# Editing a nanobody against RaiA

The target was the ribosome-associated translation inhibitor RaiA from a Candidatus Woesearchaeota archaeon.

Target sequence, possibly a single domain: MEPIQITGIKDLDEMEIESVNRLANRYYSKIQREIKNITSLTVHIKSYEKQGREKKYSVHVKVIAPTRIFVSTKTSDWDLEKALHKSFRDVIREMQHSLHTDDQHKKGR

Starting nanobody, numbered sequentially like the target: QVQLQESGGGLVQAGGSLRLSCAASGSDGEIIFMGWYRQAPGKQREFVAISRDDRASYAGSVKGRFTISRDNAKNTVYLQMNSLEPEDTAVYYCNVIDLSYSYWGQGTQVTVSA

Folding the sequences together gives this model.
């Protein structure tokens, strides 16, 4: 089964969910290169319309690995793909920082 | 835990037609989106068509030739593929999305000979 959990989709149309599927799968590949043995990836979308004109999207991403959990919970945008990119970039940056900090501690011990 | 059963693939000559089917079973909740993706050898999986309710969207490369449809009573999605070209050769995957997960079928091979 697909390891990617996607939630909050009730208010998404078919092209919005296509964007979520596509970007989540693309970033999953990047995340796997950063950390082996990812247990799960969860993408949660919250959307609401303002006065029938524009949608705003809040995107939460959670990556669970054997020893660590990485989350992005504060990203939003009026463009769904931008919100997705922001959330995934936040999580990847957090993962990369964690790995870099471990290397520095190992060397400076 | 949704199980997907795909059928209808095969070998066809260019200009021919095929109809793919995908039946979803074991859903504990409402199935929201049903669709089709495809993957040619050495390429990334690409979007073909997706349906929610009575609405549908298509990739530009198949618009006008392919038609997606659903039978909600049977939780089954269809892909009618007309005017097939050799470039349509790929493994076609059913995709079903409920409130919690995106599920994928095992795929069915479509081969279009010149």

Nothing was measured in a laboratory: every structure and outcome here came from computational prediction.

## Trial 1: L99R/S100Y

Both edits lay in the nanobody's CDR3, where L99 rested against target K10 and S100 made a backbone-to-backbone hydrogen bond with target I6. The variant was a better predicted binder than the start and became the current lead.

R99 found no steady partner, while Y100 kept the backbone bond. Elsewhere, binder Y37 reached target E18, binder R52 met target I17, and binder S57 hydrogen-bonded to target E14, although binder F33 and I97 lost some packing. The interface may have settled differently, but neither edit could be credited alone.

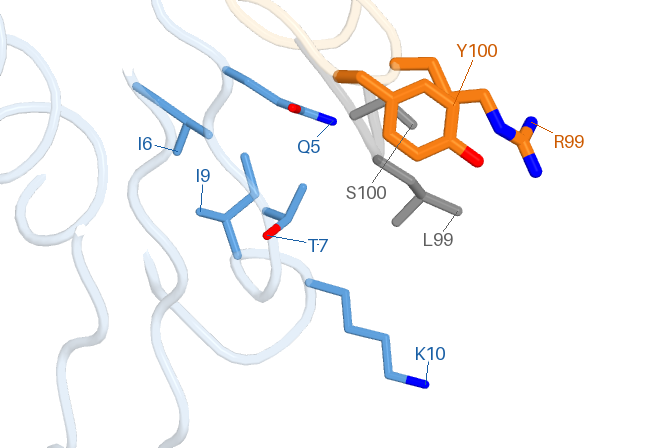
L99R/S100Y near target Q5, I6, T7, I9 and K10, with old side chains gray, new ones orange and target residues blue. Throughout, dashed lines are the polar contacts of just the one model drawn; the text follows the consensus of the predictions, so the two can differ.

## Trial 2: Y101R

Y101, in CDR3, lay against target P3 and Q5. With arginine there, the design scored far below the current lead and was set aside.

No reliable binding arrangement emerged. An aromatic ring offers a broad face to proline and glutamine, which a flexible, charged side chain probably could not reproduce.

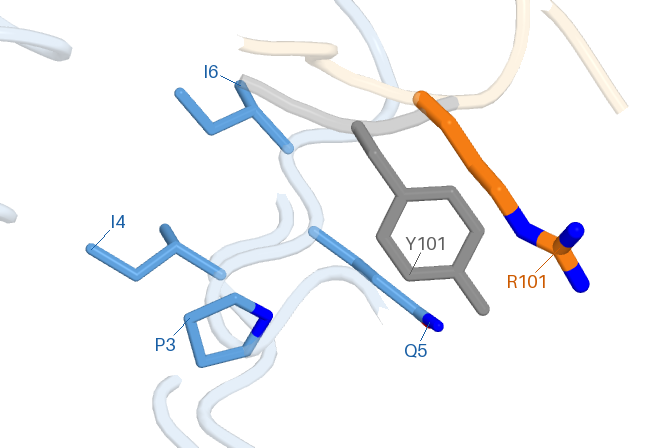
Y101R beside target P3, I4, Q5 and I6.

## Trial 3: I97L/Y101L

In the current lead's CDR3, I97 touched target N21, and Y101 covered target P3 and Q5. The double-leucine variant was a much poorer predicted binder and was dropped.

Its placement on the target was uncertain. Leucine may have been an inadequate substitute for the ring at 101, but the altered branching at 97 could also have contributed.

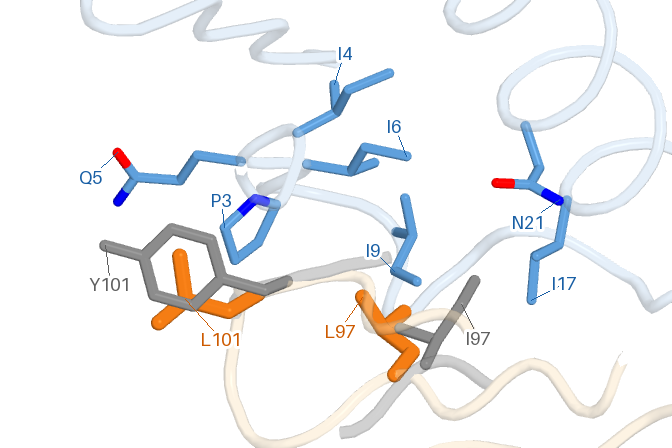
I97L/Y101L with target P3 to I6, I9, I17 and N21.

## Trial 4: I32E/R55W

I32 in CDR1 only grazed target I9, while R55 in CDR2 formed a salt bridge with target E14. The edited nanobody was expected to be a far weaker binder, so the current lead stayed.

The complex could not be modelled with confidence. Possible causes included a charge beside a hydrophobic target residue and a bulky ring replacing the salt bridge.

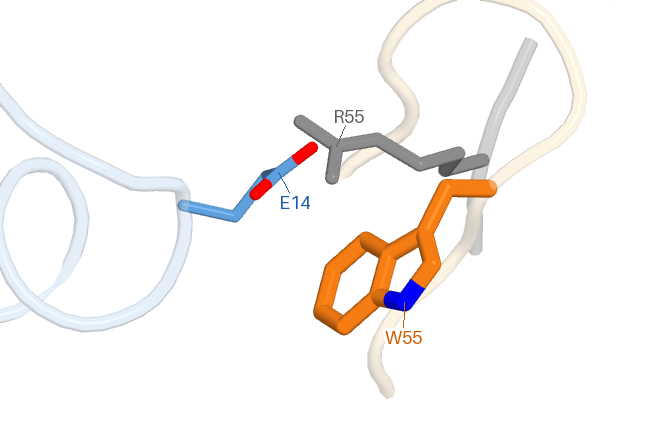
R55W beside target E14.

## Trial 5: F33K

F33, in CDR1, packed against I17 on the target's helix. Lysine at this position scored well below the current lead and was not kept.

No dependable docking was found. This lone edit suggested that the helix's hydrophobic patch needed a nonpolar cover, even with acidic residues nearby that might have attracted a lysine.

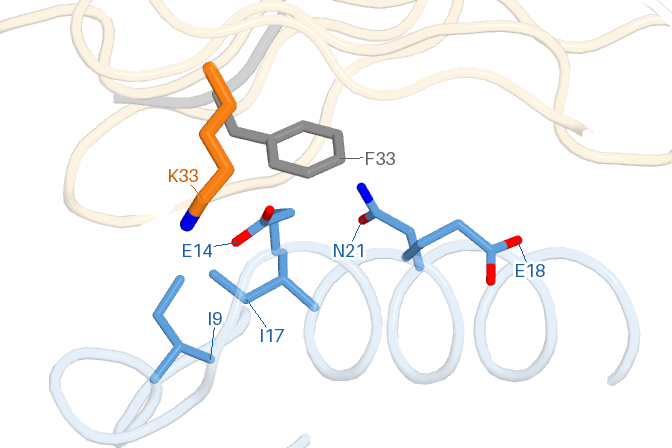
F33K laid onto the earlier design's pose, near target I9, E14, I17, E18 and N21.

## Trial 6: D53Y

D53 in CDR2 had no consistent contact with the target. The tyrosine variant scored about level with the current lead, which stayed in place.

Y53 did not engage the target either, which probably explained the tolerance. The hydrogen bond from binder S57 to target E14 disappeared at no evident cost.

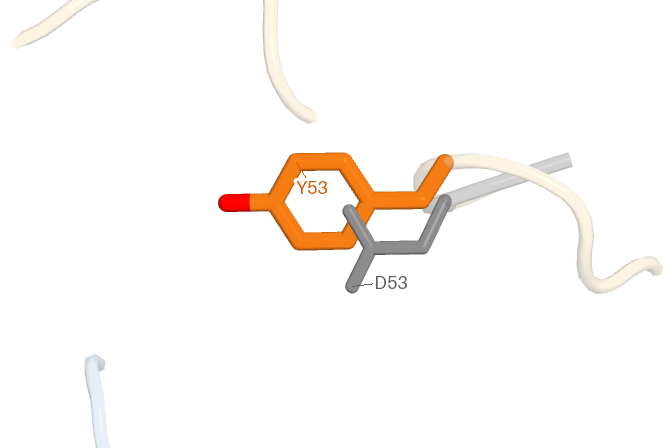
D53Y, with no target residue close enough to be drawn.

## Trial 7: R52N/Y100W

R52 in CDR2 hydrogen-bonded to the backbone of target L12 and leaned on target I17; Y100 in CDR3 held the backbone bond to target I6. Together the edits gave a far poorer predicted binder, and both were discarded.

The variant had no trustworthy bound position. Asparagine may have been too short to reach the target loop, or tryptophan too bulky beside the strand.

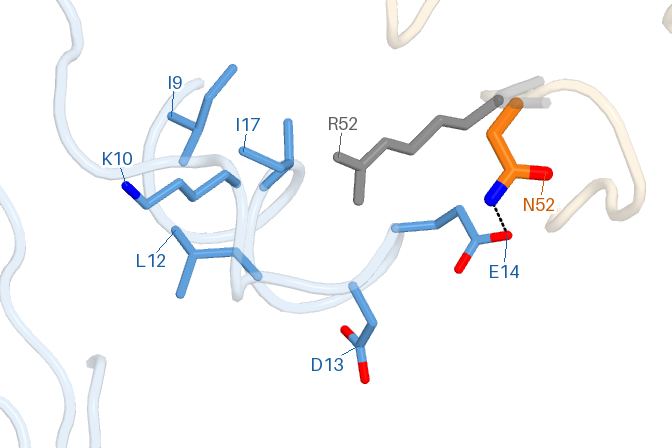
R52N near target I9, K10, L12, D13, E14 and I17.

## Trial 8: R55K

This edit kept the positive charge at the CDR2 position that paired with target E14. Predicted binding was essentially unchanged, and the current lead retained R55.

K55 made no lasting contact, so the salt bridge itself appeared dispensable. Its loss alone was therefore an unlikely explanation for trial 4.

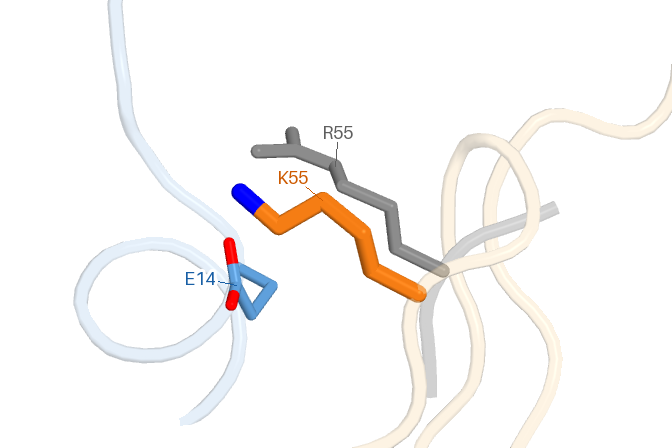
R55K beside target E14.

## Trial 9: I32R/Y101K

I32 in CDR1 brushed target I9, and Y101 in CDR3 sat against target P3 and Q5. With both made basic, the design scored far below the current lead and went no further.

Its binding mode was unresolved. The result echoed Y101R, so losing the ring may have been sufficient, and the effect of I32R remained unknown.

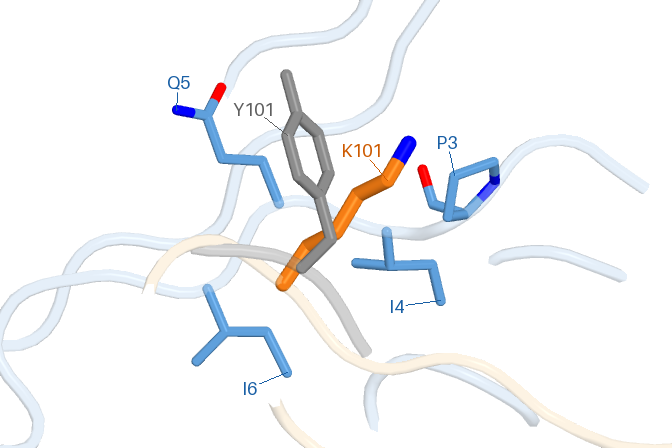
Y101K laid onto the earlier design's pose, beside target P3 to I6.

## Trial 10: I50V

I50, in CDR2, packed against E14 on the target's helix. The valine variant was expected to be a stronger binder and became the current lead.

V50 touched both E14 and E18 of the target. Binder F33 regained target E14, and binder R52 added hydrogen bonds to the backbone of target I9 and K10. Trimming one carbon while staying hydrophobic probably let the surfaces fit more closely.

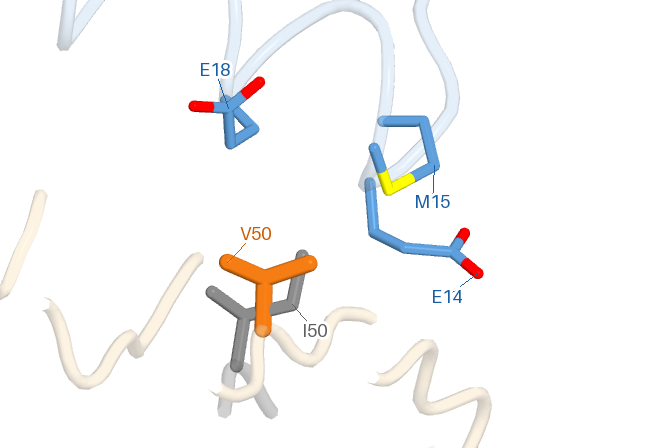
I50V against target E14, M15 and E18.

## Trial 11: R52K

R52 in CDR2 now bonded to the backbone of target I9, K10 and L12, and packed against target K10 and I17. Lysine scored above the current lead, and this variant took its place.

K52 gave up the bond to target I9 but kept the others, and its packing spread to target L12 and E14. Binder E30 also formed a salt bridge with target K10. The slimmer side chain may have nestled better between loop and helix while still donating hydrogen bonds to backbone carbonyls.

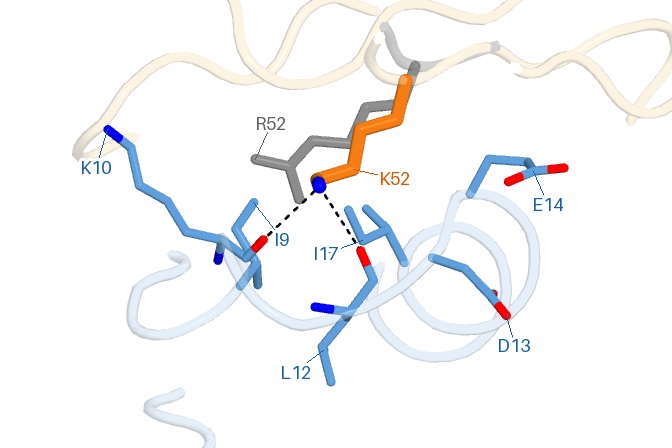
R52K among target I9, K10, L12, D13, E14 and I17.

## Trial 12: Y100S

This edit restored the original residue at the CDR3 position bonded to the backbone of target I6. The variant was neither a better nor a poorer predicted binder, and Y100 was retained.

S100 preserved that bond and added a hydrogen bond to target Q5. Binder I97 and W104 gained packing on target N21, while the E30 salt bridge and some K52 packing were lost. Position 100 seemed to work mainly through its backbone, hinting that L99R had mattered more in trial 1, though it was never tested alone.

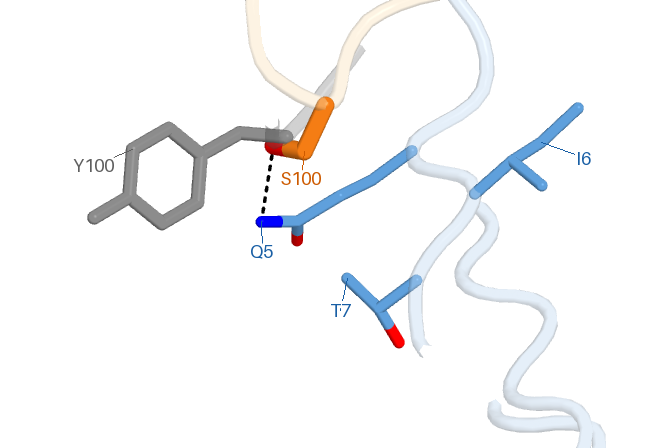
Y100S beside target Q5, I6 and T7.

## Trial 13: A56K

A56 in CDR2 made only glancing contact with target E14. The lysine variant scored on a par with the current lead and was not adopted.

K56 remained just as marginal. Placing a positive charge near a glutamate did not, in this case, produce a salt bridge.

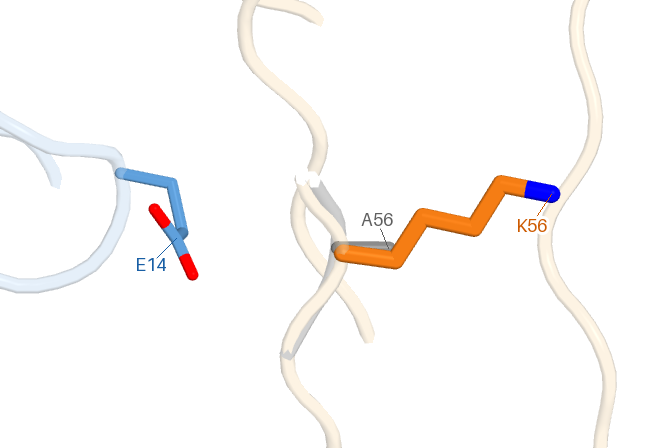
A56K near target E14.

## Trial 14: S51F/Y101E

S51 in CDR2 skimmed target E14, while Y101 in CDR3 packed against target P3 and Q5. This pair was expected to make a much weaker binder and was rejected.

No convincing complex was obtained. Every replacement of Y101 had now accompanied a large drop, although crowding by F51 could not be excluded here.

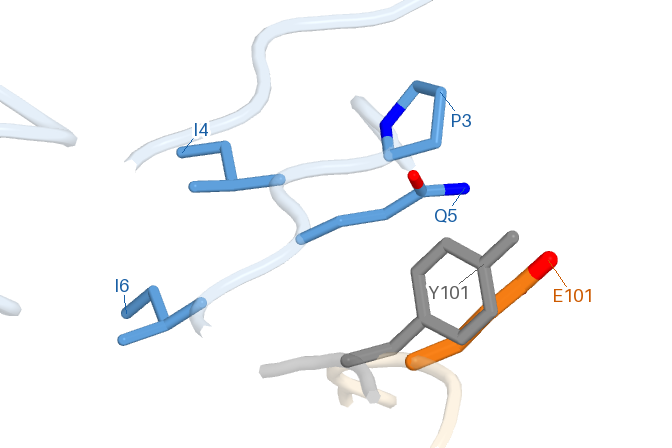
Y101E beside target P3, I4, Q5 and I6.

## Trial 15: V50N/I97L

V50 in CDR2 contacted target E14 and E18, and I97 in CDR3 now rested on target I9. The variant scored far below the current lead, and neither edit was kept.

N50 still touched target E14 and hydrogen-bonded to its backbone, but lost target E18, as did binder F33. L97 stayed on target I9, while binder E30 lost its salt bridge and K52 its packing with target K10. A polar group may have suited position 50 poorly, but I97L had also appeared in trial 3 and remained a suspect.

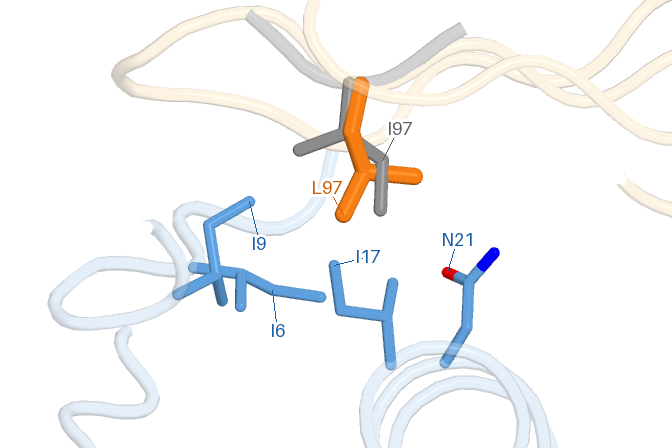
I97L near target I6, I9, I17 and N21.

## Trial 16: S102T

S102 in CDR3 made a backbone-to-backbone bond with target I4, packed against target I6 and hydrogen-bonded to target N21. Threonine gave a poorer predicted binder, so serine stayed.

T102 kept the first contacts but lost the bond to target N21. Its extra methyl group probably hindered the hydroxyl from pointing toward the helix.

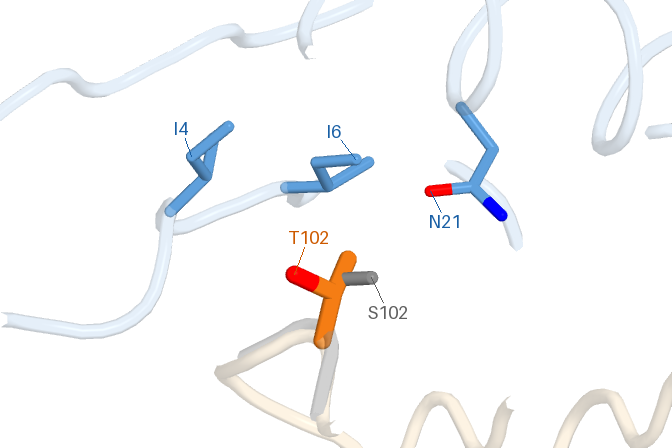
S102T with target I4, I6 and N21.

## Trial 17: K52R/S102I

K52 in CDR2 held the backbone of target K10 and L12, and S102 in CDR3 linked target I4 and I6 with target N21. The combination scored below the current lead and was not carried forward.

R52 regained the bond to target I9 but no longer packed on target K10 or L12. I102 kept the backbone bond and packed against target I4, I6 and N21, without hydrogen-bonding to N21. Binder W104 gained target N21, and binder I97 lost target I9. Trials 11 and 16 suggested that both edits could have contributed.

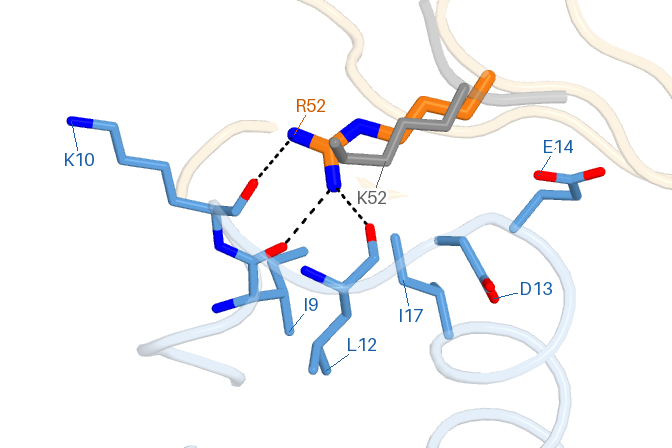
K52R among target I9, K10, L12, D13, E14 and I17.

## The resulting design

The best design came from trial 11 and carried I50V/R52K/L99R/S100Y. It was a far better predicted binder than the start, with a confidently modelled interface.

Final sequence: QVQLQESGGGLVQAGGSLRLSCAASGSDGEIIFMGWYRQAPGKQREFVAVSKDDRASYAGSVKGRFTISRDNAKNTVYLQMNSLEPEDTAVYYCNVIDRYYSYWGQGTQVTVSA

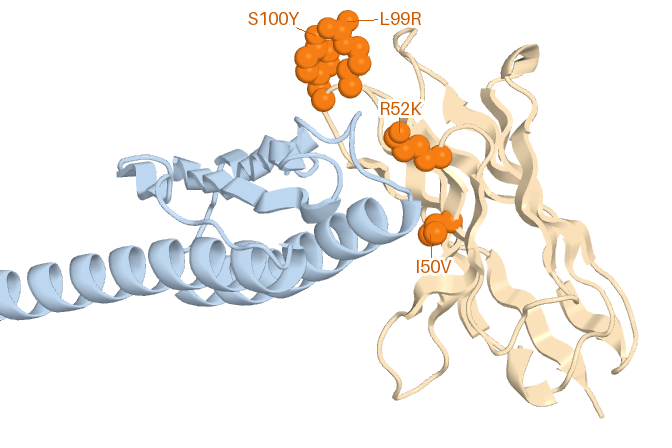
The whole final complex, with the target pale blue, the binder pale orange and side chains that differ from the start as orange spheres.

## What this target wants from a binder

Along the target's N-terminal strand, the predictions favored CDR3 backbone pairing from positions 100 and 102 to target I6 and I4. Position 100 accepted serine or tyrosine. Position 101 appeared to need its aromatic ring against target P3 and Q5, and position 102 did best with a small serine able to bond to target N21.

On the helix, they favored nonpolar packing from binder F33 and a compact V50, covering target E14, I17 and E18. Binder Y37, F47, S57 and N95 also contacted the helix but were never varied. At the target's K10–L12 loop, lysine at binder position 52 was preferred to arginine, with binder I32 and I97 lying against neighboring target I9.

The predictions argued against charge at binder positions 33 and 101 and branched side chains at 102. Asparagine at 50 or 52 and leucine at 97 warranted caution, though each was tried only alongside another edit. The peripheral edits D53Y, R55K and A56K made no appreciable difference.